Biochemist: The target is the uncharacterized protein YdiL from Escherichia coli, with this sequence: MNAYELQALRHIFAMTIDECATWIAQTGDSESWRQWENGKCAIPDRVVEQLLAMRQQRKKHLHAIIEKINNRIGNNTMRFFPDLTAFQRVYPDGNFIDWKIYQSVAAELYAHDLERLC

The starting minibinder has this sequence: PRKLTQAEMLELFAEILEAWDEVEVHTEHNPPLVPGEDDPNYDAHVIVTMRSADGEEEELEVSFDSEEELDEFQRKLGEIYAAYLERKRAQ

Predicted structure:
Amino acid sequence: MNAYELQALRHIFAMTIDECATWIAQTGDSESWRQWENGKCAIPDRVVEQLLAMRQQRKKHLHAIIEKINNRIGNNTMRFFPDLTAFQRVYPDGNFIDWKIYQSVAAELYAHDLERLC
Amino acid sequence: PRKLTQAEMLELFAEILEAWDEVEVHTEHNPPLVPGEDDPNYDAHVIVTMRSADGEEEELEVSFDSEEELDEFQRKLGEIYAAYLERKRAQ
Repeated sequence: MNAYELQALRHIFAMTIDECATWIAQTGDSESWRQWENGKCAIPDRVVEQLLAMRQQRKKHLHAIIEKINNRIGNNTMRFFPDLTAFQRVYPDGNFIDWKIYQSVAAELYAHDLERLC
Repeated sequence: PRKLTQAEMLELFAEILEAWDEVEVHTEHNPPLVPGEDDPNYDAHVIVTMRSADGEEEELEVSFDSEEELDEFQRKLGEIYAAYLERKRAQ
């Protein structure tokens, strides 16, 4: 994973650098994250592994939902949660990372006219 | 919206398709948090909206507690719809 791929995944998950430092790197060190995205420092293997795991989970959700949609008549709507509190009311065991993956999946499905959001 | 059981909706759907000028089917869902696993928080609804040419509108709603229930219902609903389209083509 290079600096551009790191930045691209952060945008895909709609996360700020501060959020990434808190929830992915788990250090709260936003400056280190900026240095990884600028190519000034190597990205730690544990951060790469976490982001690749998130990308894989996103892919699994997308494929599962698209497969279901393809076997339905009519239109489809997926709930969209604008904040973590709203997400956790429906998914009490869901964490911040689960929420960002969910948001990213819902946004992608809307962007492809496969889901409306509610 | 008037709430029906899954069985009630499947019994009525063919008549609905014949009696109304416009019928829309809409699935609303919050998918399992982990794909392919049972999720006790799973919640889905199928909403059938019927409209007449004179602007009358009705909505029916069916609720689902699992992906398996929704998938089986959608399969049966799809069979009814396909049979309807075949009858209309033959006319």

Structural biologist: All the complexes here are computer models, so both structures and binding outcomes are predicted rather than measured.

Biochemist: After the mutation H29Y, how well does this binder bind?

Structural biologist: Better than before, by prediction. In the binder's first strand, histidine touches target I65 and hydrogen-bonds to E115 and the T77 backbone. Tyrosine gives up I65 but keeps those bonds, lies against target T77, M78 and E115, and adds a backbone bond to R79. The longer strand pairing may explain the gain. This variant becomes the working design.

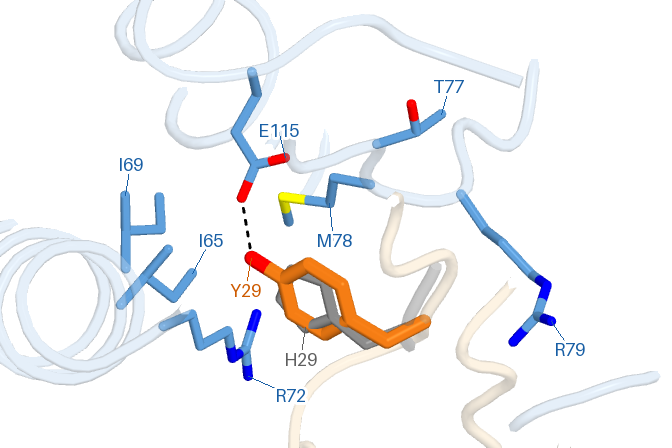
H29Y is shown with the old side chain gray, the new one orange, and target residues including I65, T77, M78, R79 and E115 blue. Here and below, any dashes link polar atoms that lie close in one sampled model; only those that persist from model to model count as bonds in the text.

Biochemist: Judge the Y29E variant: does binding drop?

Structural biologist: Yes, it is predicted to drop. Glutamate forms salt bridges with target K68 and R72, but loses the backbone bond to R79 and the ring's contacts with T77, M78 and E115. The charge pairs apparently cannot replace that fit, so tyrosine stays.

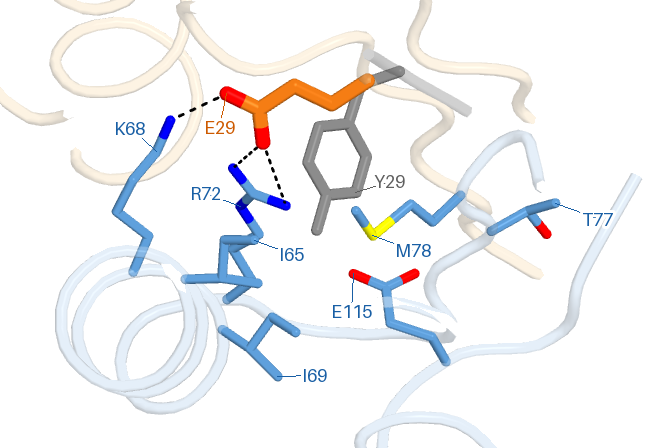
Y29E is shown with target K68, R72, T77, M78 and E115.

Biochemist: Could D71W give the binder a tighter hold?

Structural biologist: No, the modelled hold is far looser. Aspartate in the binder's second helix rests against target K68 and pairs with its charge. Tryptophan instead touches target N71 and bonds to it through the backbone. Losing the salt bridge probably contributes to the setback.

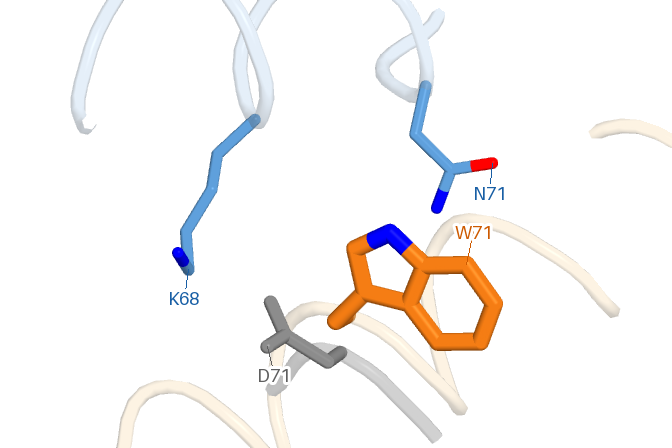
D71W appears beside target K68 and N71.

Biochemist: True or false: V34N makes this a weaker binder.

Structural biologist: False; predicted binding barely shifts. This loop valine has no lasting contact with the target, and asparagine only grazes target Q57, so there seems little to gain or lose. The working design keeps valine.

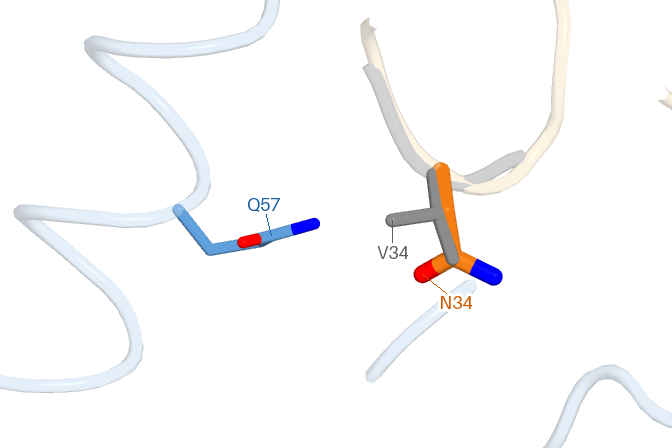
V34N is shown near target Q57.

Biochemist: Would you call N30D affinity-enhancing, affinity-reducing or affinity-neutral?

Structural biologist: Strongly affinity-reducing, as computed. Asparagine in the first strand nestles against target R79 and Y91 and hydrogen-bonds to both. Aspartate makes only a salt bridge with R79, and binder Y29 loses its backbone bond to target T77. An amide can donate hydrogen bonds as well as accept them, which may suit this spot better than a carboxylate.

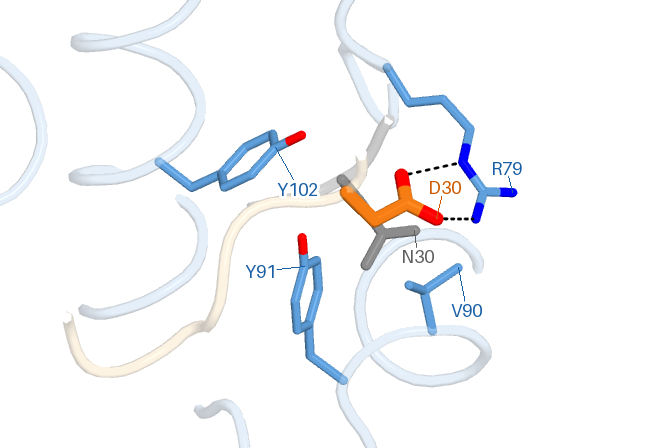
N30D is shown among target R79, V90, Y91 and Y102.

Biochemist: How well does the binder do after P32D?

Structural biologist: It is expected to bind much less well. Proline and aspartate both merely brush target H61, so direct contacts don't explain it. Binder N30 does lose its hydrogen bonds to target R79 and Y91, suggesting that the rigid proline holds this loop and its neighbors in place.

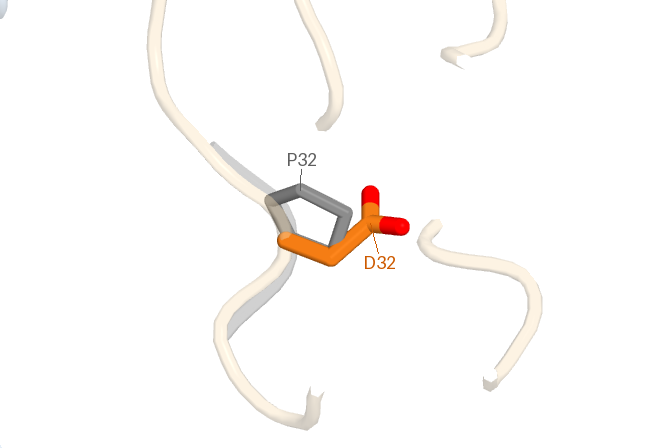
P32D is shown with no target residue close enough to draw.

Biochemist: Take the Y29M variant: does binding fall?

Structural biologist: Yes, modelled binding falls. Methionine touches target I65 and M78 and keeps the backbone bond to T77, but loses the one to R79, along with tyrosine's contacts with E115. Binder N30 also loses its hydrogen bonds to target R79 and Y91. Hydrophobic character alone seems insufficient here.

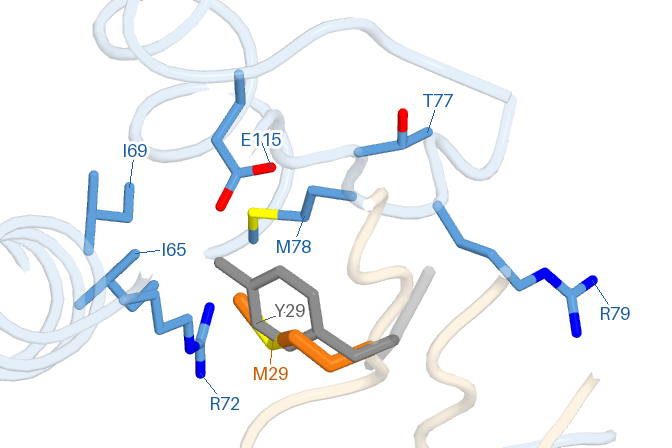
Y29M appears with target I65, T77, M78, R79 and E115.

Biochemist: Might L33H tighten the hold on the target?

Structural biologist: No, the predicted hold stays similar. The loop leucine leans on target F87 and Y91 while its backbone bonds to H61; histidine retains only Y91. New contacts elsewhere, including a hydrogen bond from binder E24 to target N75, may compensate. Leucine remains in the working design.

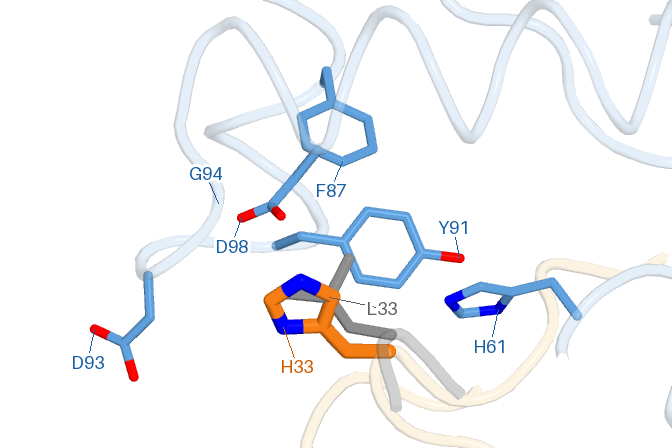
L33H is shown with target H61, F87 and Y91.

Biochemist: True or false: Y29F weakens binding.

Structural biologist: False; computed binding hardly moves. Phenylalanine keeps the backbone bonds to target T77 and R79, still lies against T77, M78 and E115, and also reaches I65. The hydrogen bond to E115 disappears, so tyrosine's hydroxyl looks dispensable. With no clear gain, tyrosine stays.

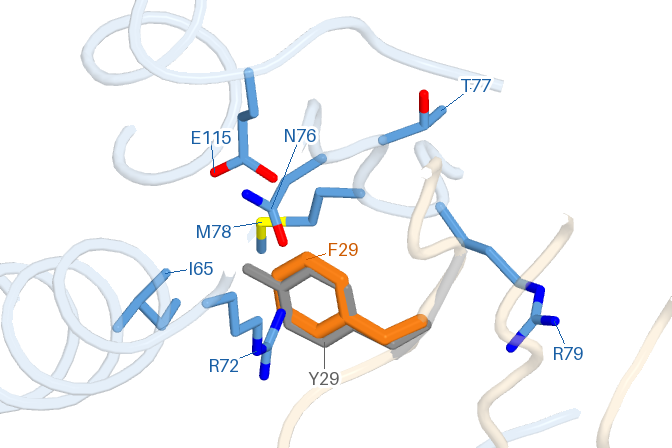
Y29F is shown among target I65, T77, M78, R79 and E115.

Biochemist: How would you categorise P35F: enhancing, reducing or neutral for affinity?

Structural biologist: Reducing, and sharply so in the prediction. The loop proline sits against target K60 and H61, whereas phenylalanine spreads across H61, A64, I65 and K68. Meanwhile binder N30 loses its hydrogen bonds to target R79 and Y91. Exchanging proline's constraint for a bulky ring may disturb how the loop sits.

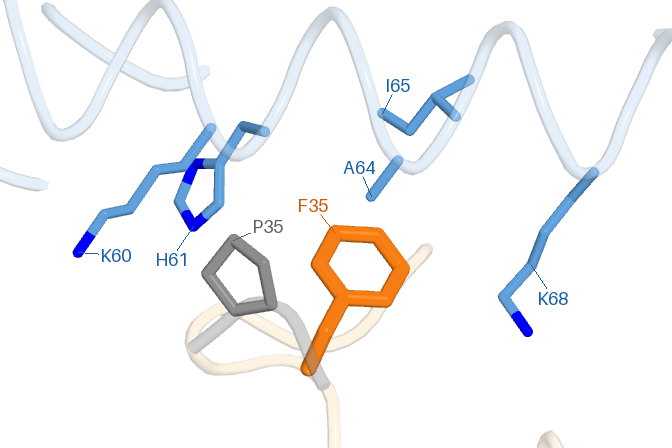
P35F appears beside target K60, H61, A64, I65 and K68.

Biochemist: With E67W, how well does it bind?

Structural biologist: Far less well, according to the model. Both side chains at this second-helix position touch target K68, so the local contacts offer no clear explanation. Removing a negative charge near lysine could matter, as could lost contacts elsewhere, such as binder Q74's hydrogen bond to the backbone of target I73.

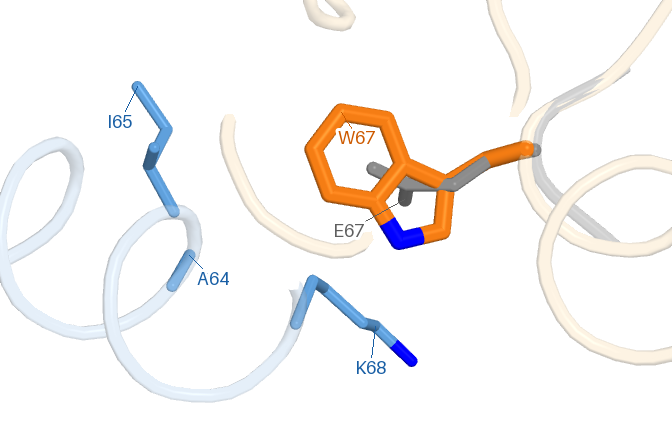
E67W is shown with target A64, I65 and K68.

Biochemist: What is your verdict on H26D: does binding drop?

Structural biologist: No, predicted binding climbs. Aspartate keeps histidine's hydrogen bond to target T77 and adds contact with N75, with no changes elsewhere. The smaller side chain may fit better where the binder's first strand runs alongside the target's. H26D joins H29Y in the working design.

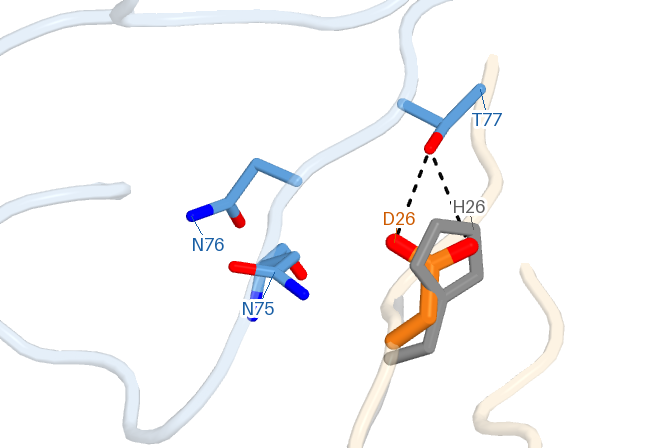
H26D appears alongside target N75, N76 and T77.

Biochemist: Could Q74D make the hold tighter?

Structural biologist: Yes, slightly tighter in the model. Glutamine in the second helix touches target R72 and hydrogen-bonds to the I73 backbone. Aspartate stays against R72 and trades that bond for a salt bridge with the arginine, while binder V25 loses contact with target I73. Those costs may be why the gain is small. The mutation is carried forward.

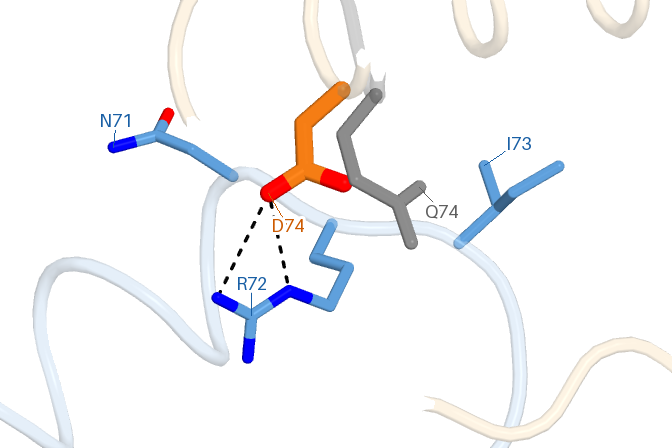
Q74D is shown with target N71, R72 and I73.

Biochemist: True or false: Y29H, restoring the original histidine, weakens this working design.

Structural biologist: False; expected binding is about the same. Like tyrosine, histidine now lies against target M78 and E115, hydrogen-bonds to E115, and pairs with the backbone of both T77 and R79. In the starting design it lacked the R79 bond, so the pairing may matter more than which ring is present. Tyrosine is retained.

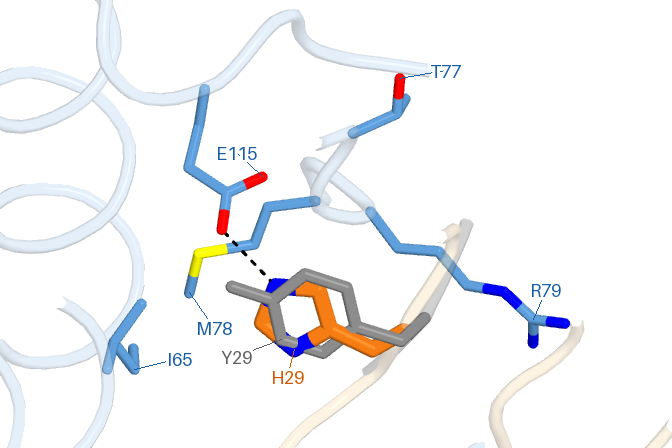
Y29H appears among target I65, T77, M78, R79 and E115.

Biochemist: With binder D26 and D74 in place, does P35F enhance affinity, reduce it or leave it alone?

Structural biologist: It greatly reduces predicted affinity. Phenylalanine leaves proline's site on target K60 and H61 for F87, Y91 and D98. Binder Y29 loses its backbone bond to target R79, and binder N30 its hydrogen bond to target Y91. Again the ring seems to find contacts at its neighbors' expense, so proline stays.

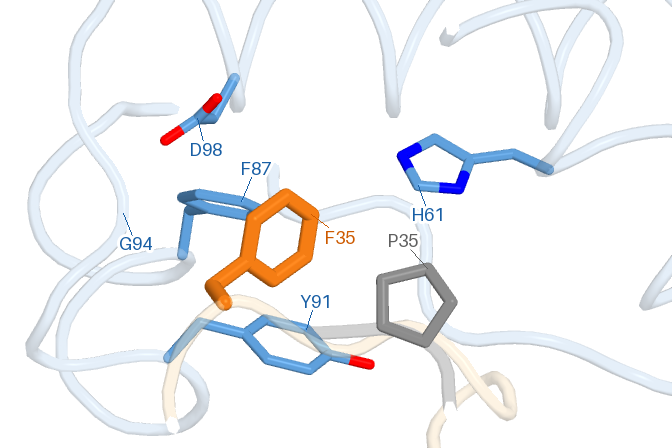
P35F is shown with the old binder laid onto the new pose, near target H61, F87, Y91 and D98.

Biochemist: Which design comes out best overall?

Structural biologist: The one carrying H29Y, H26D and Q74D, which has a confidently modelled interface and is predicted to bind far better than the start. Its sequence is: PRKLTQAEMLELFAEILEAWDEVEVDTEYNPPLVPGEDDPNYDAHVIVTMRSADGEEEELEVSFDSEEELDEFDRKLGEIYAAYLERKRAQ

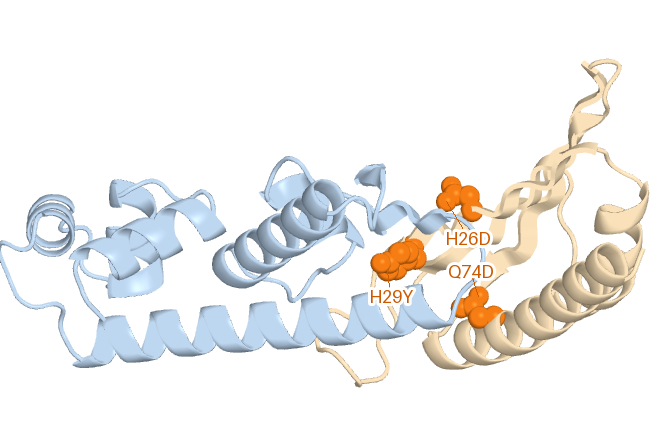
The whole final complex shows the target in pale blue and the binder in pale orange, with side chains that differ from the start as orange spheres.

Biochemist: What does this target want from a binder?

Structural biologist: The predictions favor a strand whose positions 25, 27 and 29 pair with the backbone of target N75, T77 and R79. Along it they prefer aspartate to histidine at 26, asparagine to aspartate at 30, and a ring at 29: tyrosine, phenylalanine or, in the final background, histidine. In the following loop they favor prolines at 32 and 35, while tolerating histidine at 33 or asparagine at 34.

In the second helix, they favor acidic side chains at 67 and 71 facing target K68 and, slightly, at 74 facing target R72. Binder P31 contacts target I65, M78 and Y102, and binder F13, L77 and Y81 gather around target I73, though no variant tests these positions.

The predictions argue against glutamate or methionine at 29, aspartate at 30 or 32, phenylalanine at 35, and tryptophan at 67 or 71. A new salt bridge or a larger side chain seems a poor trade when it costs the strand pairing or the hydrogen bonds of binder N30.